Mutations in an antibody Fv modelled against a LysR family regulator

The binder covers a mostly helical surface of a LysR family transcriptional regulator from Arcobacteraceae, possibly a single domain of that protein. The surface comprises charged side chains near the N-terminus, a helix running into an exposed loop, and part of the C-terminal helix. All structures and binding effects described here come from computation, not experiment.

Target sequence: MDSNLLKVFVEVANEKSISKGALNLGFAQSNVTSRIQQLEKSLGVSLFHRVPKGVILTTEGEKLYSYAVKIVKKLNLQIMKCKI

Starting Fv: VH: DVQLQESGPSLVKPSQTLSLTCSVTGDYIFLRAFSWIRKFPGNRLEYMGFVDLDGDTFYNPSLKSRISITRDTSKNQYYLDLNSVTTEDTATYYCANGASTYWGQGTLVTVSA VL: DIVLTQSPATLSVTPGNSVSLSCRASQSVSDLLHWYQQKSHESPRLLIKYADELMSGIPSRFSGSGSGTDFTLSINSVETEDFGMYFCQQLGSSNHTFGGGTKLEIK

Structure prediction before any mutation:
């Protein structure tokens, strides 16, 4: 699992919007949609519900979110610790 | 919170390359894309371009052959190179995240002989 | 490129009065428009993100409205600290262009 897929997932979850998450990532909205679909396929679950103003997390999405935030923070902390 | 800070020379001679660094620090490190923006004397703002999560770039067509935006994610640093500068490139230069919701303090760069 | 036209260029107001600043886009940007205040020698201060979302720490006298091509920043009962430059930025295309700004000054 690519750590960038988890970063994409976290940004969309935080913004509750694919288009606004895409701005944070610097991606086109279609690119973000494809990456979310790739992540969902690899996990065998849906991570978001579509709603009128964007997206919200499914039950499975909420479980992944708690882990994804920790994983992304831990990776970034290890990178910074290795730099002097 | 997140902090962005620009650094680099305040004076550059015409025809040289202007090189700036954006250093990103703080508690939240999920910012994924970074932009450069400049403010000219007279208060006009110009979006210069961004580097995305994958390291791919977009450049303002008005700058296309002169601009390079790069990064070193291990240092959490983002770089602007602007080639072949003239006095018309005198401006305050800002870095910001991709959605432009966090900005640095800005650094004035003067291009003068 | 999407062109943002801000009007008026300068707006003189007595403190206590209310004002509205306009930003018009040459093509639809949905709700992907930000409003900023910039005072001399400071970085831009984000007031309103995504057309109508007031940023934390910004006084409630500020509000944003609009979608598509026509956007408004409203300041209810202008205070002396509000004077300065205001500009809009669209993020509906890869080139995140800015408007020319409106200067809000004391009458």
């Amino acid at each position: 699992m690519d750590s960038n897929l988890l970063k994409v997932f976290v940004e969309v979850a935080n913004e509750k919007s694919i288009s606004k998450g895409a701005l944070n990532l610097g991606f086109a909205q279609s690119n973000v949609t494809s990456r979310i679909q790739q992540l969902e396929k690899s996990l065998g679950v849906s991570l978001f519900h579509r709603v009128p103003k964007g997206v919200i997390l499914t039950t499975e999405g909420e479980k992944l979110y708690s882990y994804a935030v920790k994983i992304v923070k831990k990776l970034n902390l290890q990178i910074m610790k290795c730099k002097i | 919170d997140v902090q962005l800070q620009e650094s680099g020379p305040s004076l550059v001679k015409p025809s040289q390359t202007l090189s700036l660094t954006c250093s990103v620090t703080g508690d939240y490190i999920f910012l994924r894309a970074f932009s450069w923006i400049r403010k000219f004397p007279g208060n006009r703002l110009e979006y210069m371009g961004f580097v995305d999560l994958d390291g791919d770039t977009f450049y303002n067509p008005s700058l296309k052959s002169r601009i390079s935006i790069t990064r070193d994610t291990s240092k959490n640093q983002y770089y602007l190179d602007l080639n072949s500068v003239t006095t018309e490139d005198t401006a305050t230069y800002y870095c910001a995240n991709g959605a432009s919701t966090y900005w640095g303090q800005g650094t004035l760069v003067t291009v003068s002989a | 490129d999407i062109v943002l036209t801000q009007s008026p260029a300068t707006l003189s107001v007595t403190p206590g009065n209310s004002v509205s600043l306009s930003c018009r886009a040459s093509q639809s940007v949905s709700d992907l428009l930000h409003w900023y205040q910039q005072k001399s020698h400071e970085s831009p201060r984000l007031l309103i993100k995504y057309a109508d979302e007031l940023m934390s720490g910004i006084p409630s006298r500020f509000s944003g409205s609009g979608s598509g091509t026509d956007f408004t920043l409203s300041i209810n009962s202008v205070e002396t600290e509000d004077f300065g430059m205001y500009f809009c930025q669209q993020l509906g295309s890869s080139n995140h262009t800015f408007g020319g700004g409106t200067k809000l000054e004391i009458k």

Residues are numbered sequentially along each chain, not by an antibody convention. Binder residues are marked heavy-chain or light-chain, and unmarked residues belong to the target. Initially, the heavy chain lies along the stretch from Asn24 to Phe27 and forms salt bridges with Glu11 and Arg35, while the light chain gathers around Lys20 and Leu23. Each variant is built on and compared with the reference, the best design so far.

The first variant, light-chain L32Y, replaces a leucine that packs against Lys20 and Leu23. With L32Y, the binder is predicted to grip the target less well. The tyrosine keeps Leu23 and hydrogen-bonds to Ser19, but leaves Lys20, which also loses its salt bridge to light-chain Asp31. The larger ring may fit this site less comfortably than leucine.

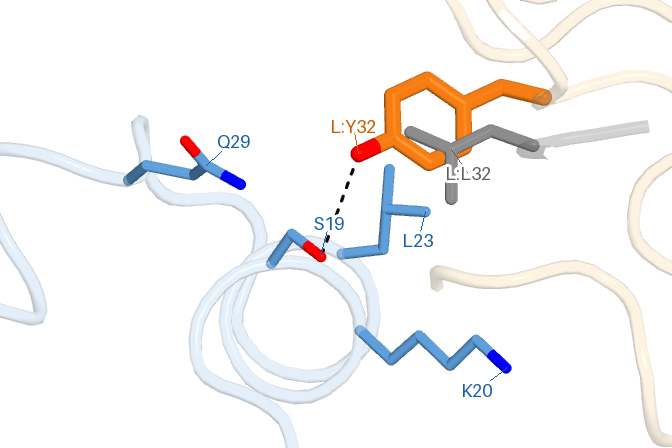
Light-chain L32Y, with the old side chain gray, the new one orange, and target residues including Ser19, Lys20 and Leu23 blue. The close-ups each come from a single predicted structure, whose polar contacts are dashed; the text follows the consensus of the predictions, so the two can differ.

Heavy-chain Y28N+D52L changes a tyrosine that grazes Glu11 and Asn14 and an aspartate resting on Gly26 and Phe27. The resulting complex is likely far looser than that of the reference. The variant cannot be placed on the target with confidence, so its contacts offer no explanation and neither mutation can be singled out.

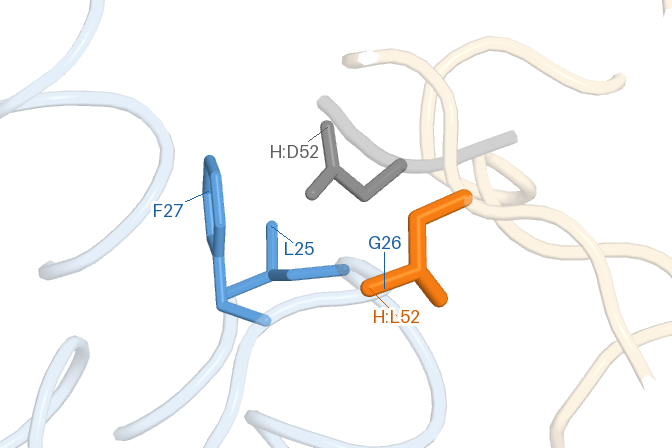
Heavy-chain D52L with target Leu25, Gly26 and Phe27.

Heavy-chain R32K+G98L alters an arginine that packs and pairs with Glu11 and a glycine at the edge of Leu23. The computed call is much worse. The lysine keeps the salt bridge without the packing, and the leucine only brushes Leu23 through Gly26. Heavy-chain Ala33 loses Leu25, and light-chain Leu32 loses Leu23. Crowding by the new leucine is plausible, but the mutations are not separated.

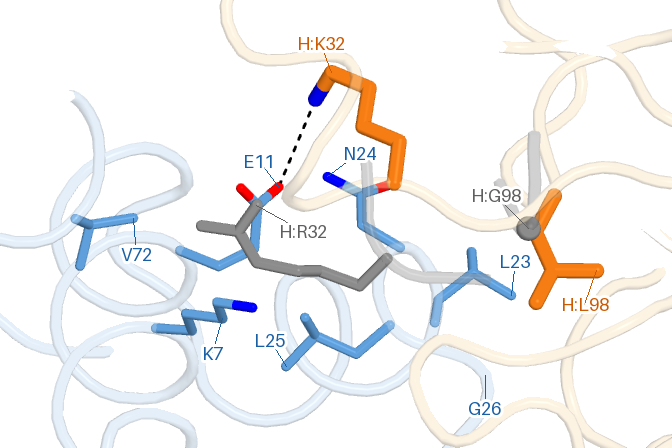
Heavy-chain R32K+G98L with target residues including Glu11 and Leu23 through Gly26.

Light-chain L91V shortens a side chain that packs on Leu23. Following L91V, the modelled complex is less stable. Valine still reaches Leu23, while light-chain Leu32 slips off Lys20. The contacts change little, but the shorter side chain may cover the target leucine less completely.

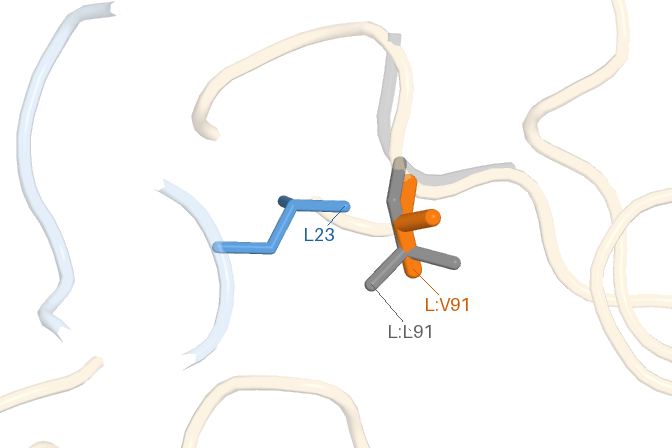
Light-chain L91V with target Leu23.

Heavy-chain D52N turns the aspartate on Gly26 and Phe27 into its amide. The predicted effect on binding is an improvement, and this variant becomes the reference. Asparagine retains the packing and adds a hydrogen bond to the Gly26 backbone. An amide can donate a hydrogen bond where a carboxylate cannot, and it is easier to bury, which probably suits this uncharged loop.

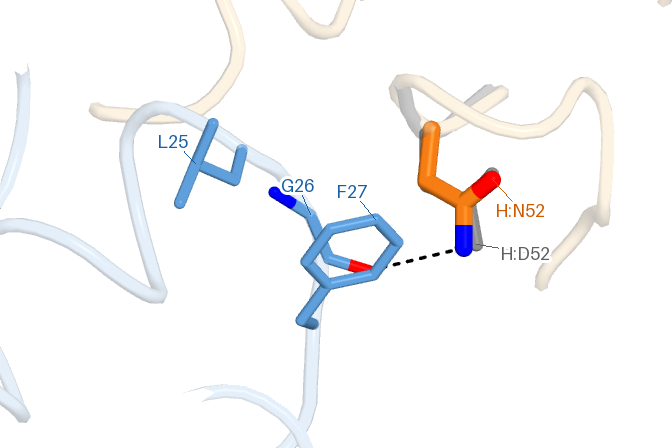
Heavy-chain D52N with target Leu25, Gly26 and Phe27.

Light-chain Y50L removes a ring lying against Lys20 and Leu23. With Y50L, the binder is expected to hold the target more weakly. Leucine touches only Lys20, which loses its contacts with light-chain Asp31 and Leu32. The heavy chain gains packing along Leu23 to Leu25 but loses some at Glu11. The broad ring may help seat the light chain against this helix.

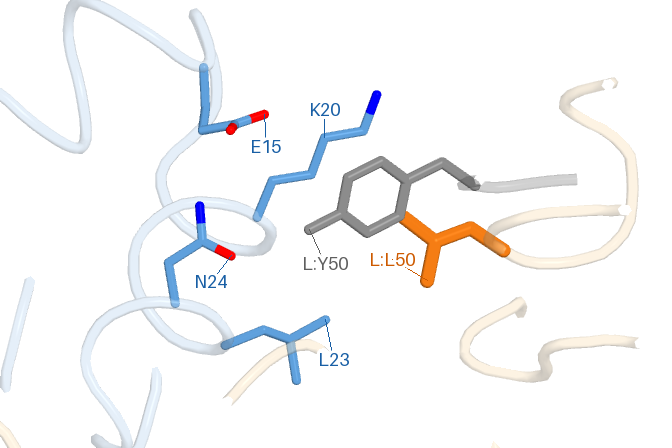
Light-chain Y50L with target Glu15, Lys20, Leu23 and Asn24.

Heavy-chain I29V trims an isoleucine that packs on Lys73 and Asn76 in the current reference. This complex is likely no different in stability, and the reference stays. Valine makes no persistent contact, suggesting that the isoleucine's packing contributes little.

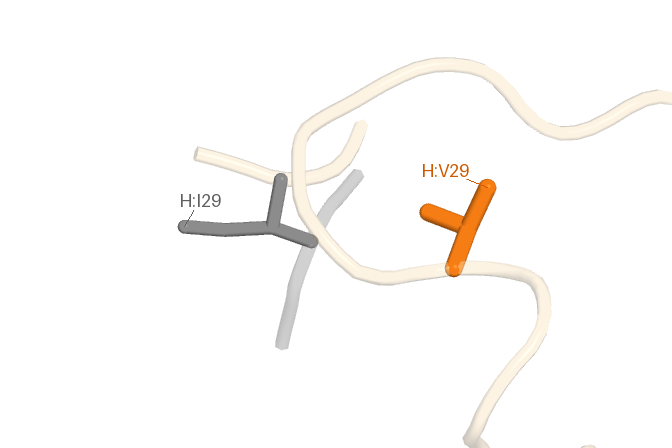
Heavy-chain I29V, with the old binder laid onto the new pose and no target residue near enough to draw.

Light-chain D31N neutralizes an aspartate paired with Lys20. The computed call is no difference, so it is not adopted. Asparagine has no lasting target contact, and light-chain Leu32 also leaves Lys20. The salt bridge may be worth little because it competes with water, or because light-chain Glu53 offers another partner. Losing these contacts is therefore unlikely to explain the earlier light-chain results by itself.

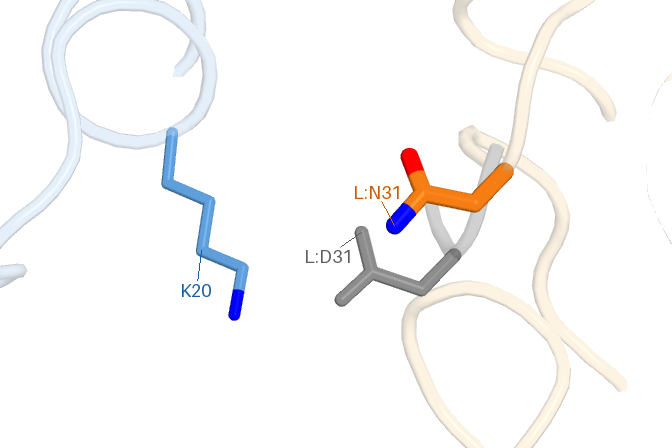
Light-chain D31N with target Lys20.

Heavy-chain F34W+L53T changes a phenylalanine with no regular target contact and a leucine that packs on Asn4, Lys7 and Phe27 and shares a backbone hydrogen bond with Leu25. Following these mutations, the modelled complex is more stable, and both enter the reference. Threonine keeps the backbone bond, packs on Lys7, Leu25 and Phe27, and hydrogen-bonds to Lys7 through both side chain and backbone. Heavy-chain Phe30 and Leu31 gain packing on the C-terminal helix, while heavy-chain Arg32 loses packing. A small hydroxyl-bearing residue plausibly suits the lysine, but the tryptophan, although off the interface, could reshape its loop, so the credit cannot be assigned.

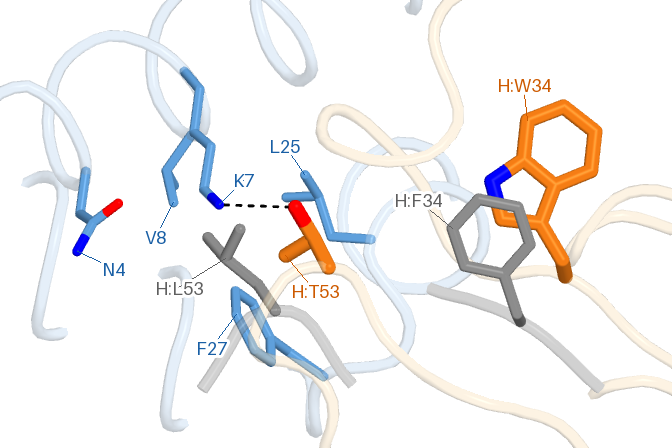
Heavy-chain F34W+L53T with target residues including Lys7, Leu25 and Phe27.

The next variant combines heavy-chain F30R with light-chain N95P. The phenylalanine packs on Lys7, Leu75 and Ile79, whereas the asparagine makes no steady contact. The predicted effect is neutral, and neither mutation is kept. Arginine retains only Ile79, proline stays clear of the target, and heavy-chain Thr53 loses its backbone bond to Lys7. The aromatic ring appears dispensable, perhaps because arginine's aliphatic stem can also pack.

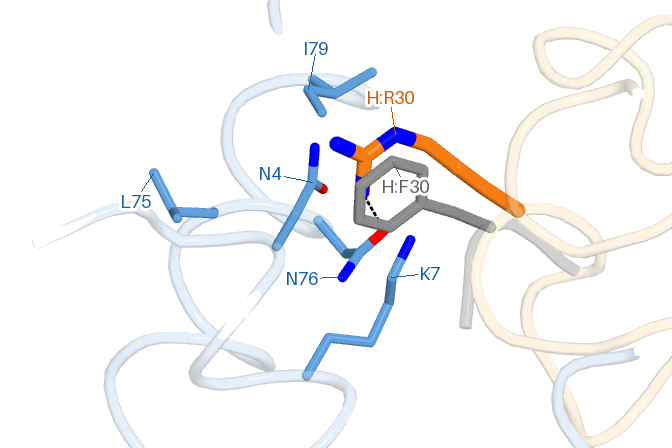
Heavy-chain F30R with target residues including Lys7, Leu75 and Ile79.

Heavy-chain Y28N+A33Y replaces a tyrosine that now lies on Asn76, Leu77 and Met80 and an alanine whose backbone hydrogen-bonds to that of Asn24. With this pair, the binder is predicted to grip far less well. No reliable binding geometry emerges. Lost helix packing or new bulk beside the backbone bond could be responsible, but there are no contacts to decide between them.

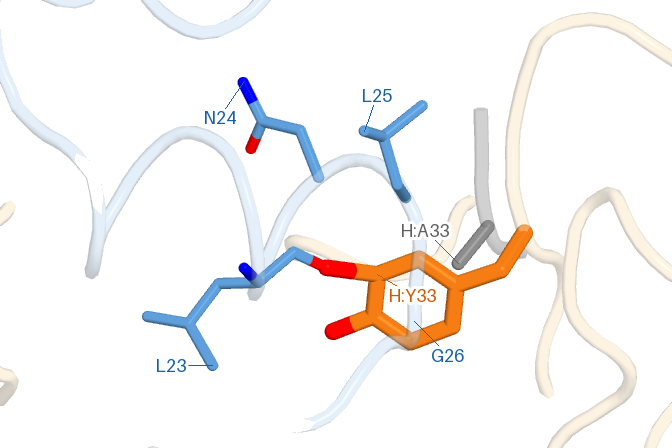
Heavy-chain A33Y with target Leu23 through Gly26.

Heavy-chain T101I changes a CDR-H3 threonine that has no consistent contact with the target. The complex is likely about as tight as before, and the reference is unchanged. Isoleucine also stays off the target, in keeping with this result.

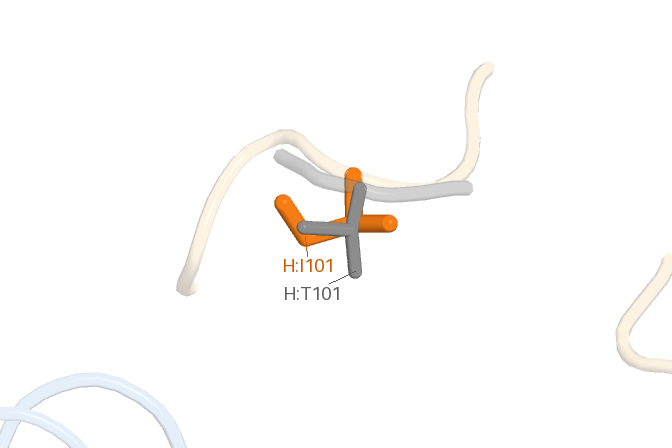
Heavy-chain T101I, with no target residue near enough to draw.

Heavy-chain F30R is next paired with light-chain H96Q, replacing the ring on Lys7, Leu75 and Ile79 and a histidine that skims Leu23. The computed call is no difference, and the pair is set aside. Glutamine likewise skims Leu23. Arginine packs on Ile79 but comes near the like charge of Lys7, which loses its bond to the heavy-chain Thr53 backbone. Any repulsion seems small or offset.

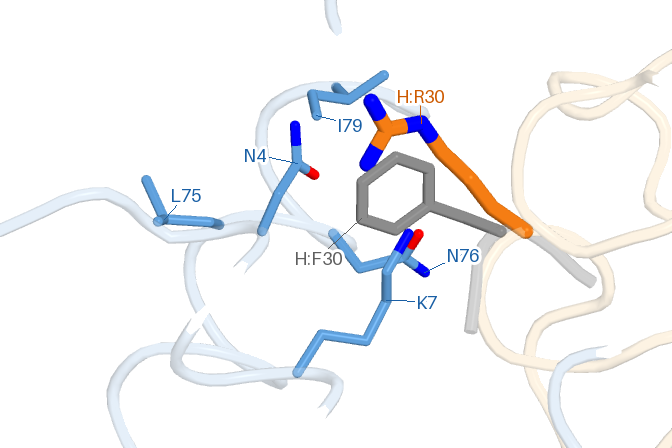
Heavy-chain F30R with target residues including Lys7, Asn76 and Ile79.

Heavy-chain Y28H+G98V alters the tyrosine on Asn76, Leu77 and Met80 and the glycine bordering Leu23. Following these mutations, the modelled complex is much less stable. Histidine touches Ile79 instead, and valine packs on Leu23. Heavy-chain Arg32 loses its Glu11 salt bridge, and heavy-chain Thr53 its hydrogen bonds to Lys7. These distant losses suggest that the heavy chain shifts, which either mutation could cause.

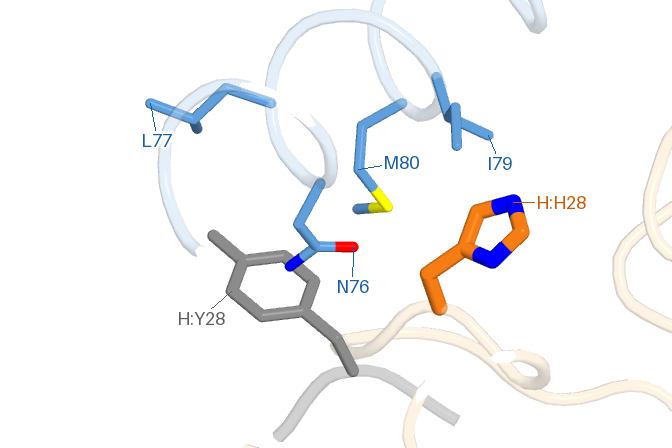
Heavy-chain Y28H with target Asn76, Leu77, Ile79 and Met80.

Heavy-chain Y28L+A33Q changes that same helix-bound tyrosine and the alanine bonded to Asn24. The predicted effect on binding is a large reduction. Leucine reaches only Asn76. Glutamine keeps the backbone bond, hydrogen-bonds to the Leu23 backbone and packs on Gly26, but heavy-chain Phe50 loses Gly26 and further contacts with Leu75 and Met80 disappear. The new bond apparently cannot make up for poorer packing.

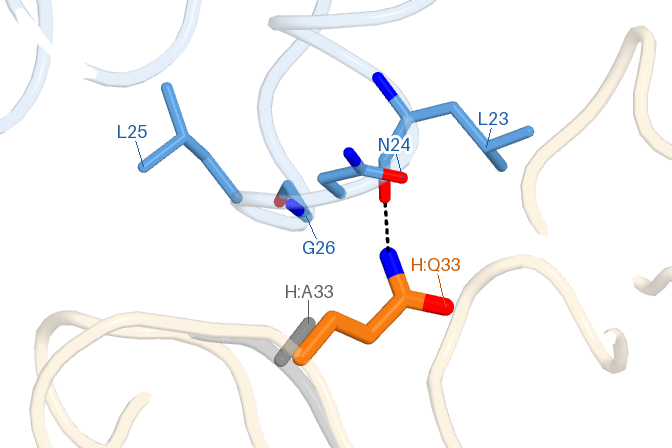
Heavy-chain A33Q with target Leu23 through Gly26.

Heavy-chain F30R+T101I replaces the phenylalanine on Lys7, Leu75 and Ile79 together with the threonine away from the target. With both, the binder is expected to grip better, and this variant becomes the reference. Arginine packs on Asn76 and Ile79, and isoleucine remains out of contact. Heavy-chain Arg32 regains packing on Glu11, while the heavy-chain Thr53 backbone bond to Lys7 and a framework contact with Met80 are lost. T101I alone and the other F30R variants are neutral, so the gain may need the combination, and the contacts do not clearly account for it.

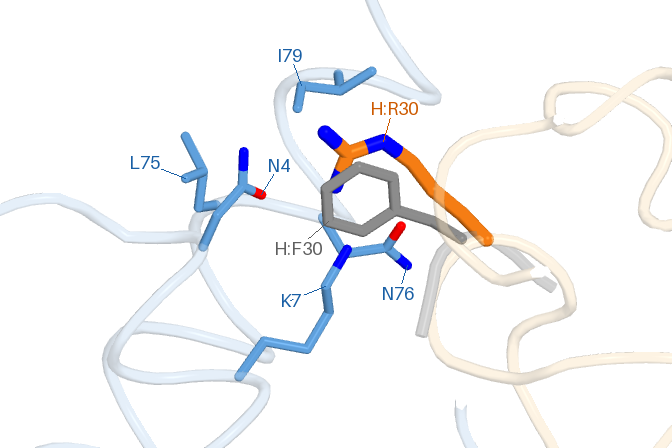
Heavy-chain F30R with target residues including Lys7, Asn76 and Ile79.

Heavy-chain A33V enlarges the alanine that packs on Leu25 and bonds to the Asn24 backbone. This complex is likely far looser than that of the reference. Valine keeps Leu25 but loses the backbone bond, while heavy-chain Tyr28 leaves Asn76 and Leu77, and heavy-chain Leu31 leaves Val72. This single mutation suggests that there is little spare room here, consistent with the poor predictions for the variants carrying tyrosine or glutamine at this position.

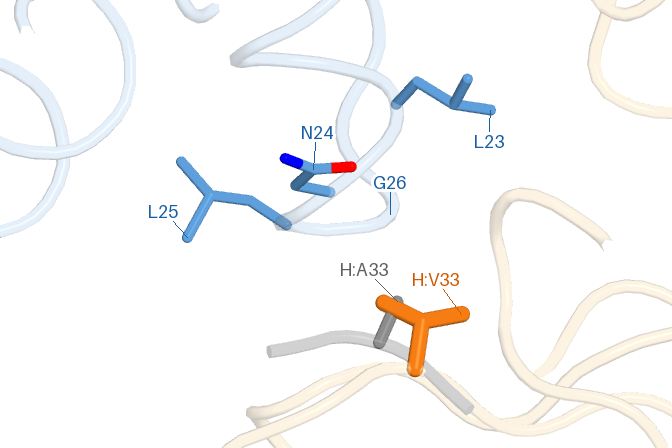
Heavy-chain A33V with target Leu23 through Gly26.

The best design overall carries heavy-chain F30R+F34W+D52N+L53T+T101I and the original light chain. It is predicted to bind far better than the starting Fv, with a confidently modelled interface.

Final Fv: VH: DVQLQESGPSLVKPSQTLSLTCSVTGDYIRLRAWSWIRKFPGNRLEYMGFVNTDGDTFYNPSLKSRISITRDTSKNQYYLDLNSVTTEDTATYYCANGASIYWGQGTLVTVSA VL: DIVLTQSPATLSVTPGNSVSLSCRASQSVSDLLHWYQQKSHESPRLLIKYADELMSGIPSRFSGSGSGTDFTLSINSVETEDFGMYFCQQLGSSNHTFGGGTKLEIK

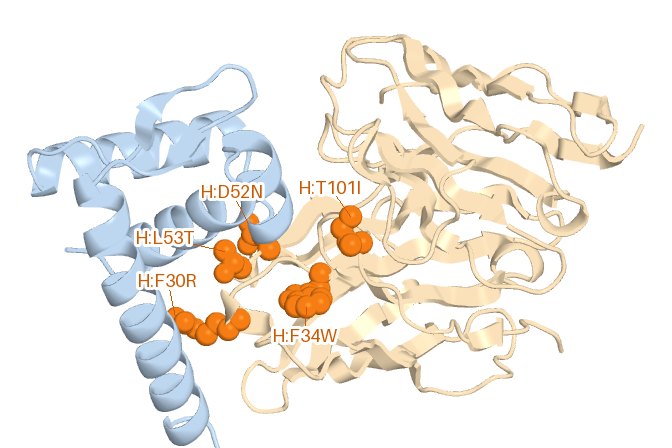
The final complex, with the target pale blue, the binder pale orange, and side chains that differ from the start as orange spheres.

The predictions favor a binder that sits close to the target backbone from Asn24 to Phe27. This calls for a small residue at heavy-chain 33, alanine being the best tried, and an amide at heavy-chain 52 to hydrogen-bond with Gly26. Threonine at heavy-chain 53, tested only with tryptophan at 34, links Leu25 to Lys7. Heavy-chain Arg32 and Asp54 supply opposite charges for Glu11 and for Lys7 and Arg35, although neither is tested alone. On the C-terminal helix, the models favor tyrosine at heavy-chain 28 and accept arginine at 30, which gives a gain only alongside isoleucine at 101. Around Lys20 and Leu23, they prefer leucines at light-chain 32 and 91 and tyrosine at light-chain 50, whereas the charge at light-chain 31 is optional.

The clearest thing to avoid is added bulk at heavy-chain 33. Every variant that replaces heavy-chain Tyr28 or Gly98 is also predicted to bind much more weakly, though each carries a second mutation. For this target, a close fit appears to matter more than an extra hydrogen bond gained at the expense of neighboring packing.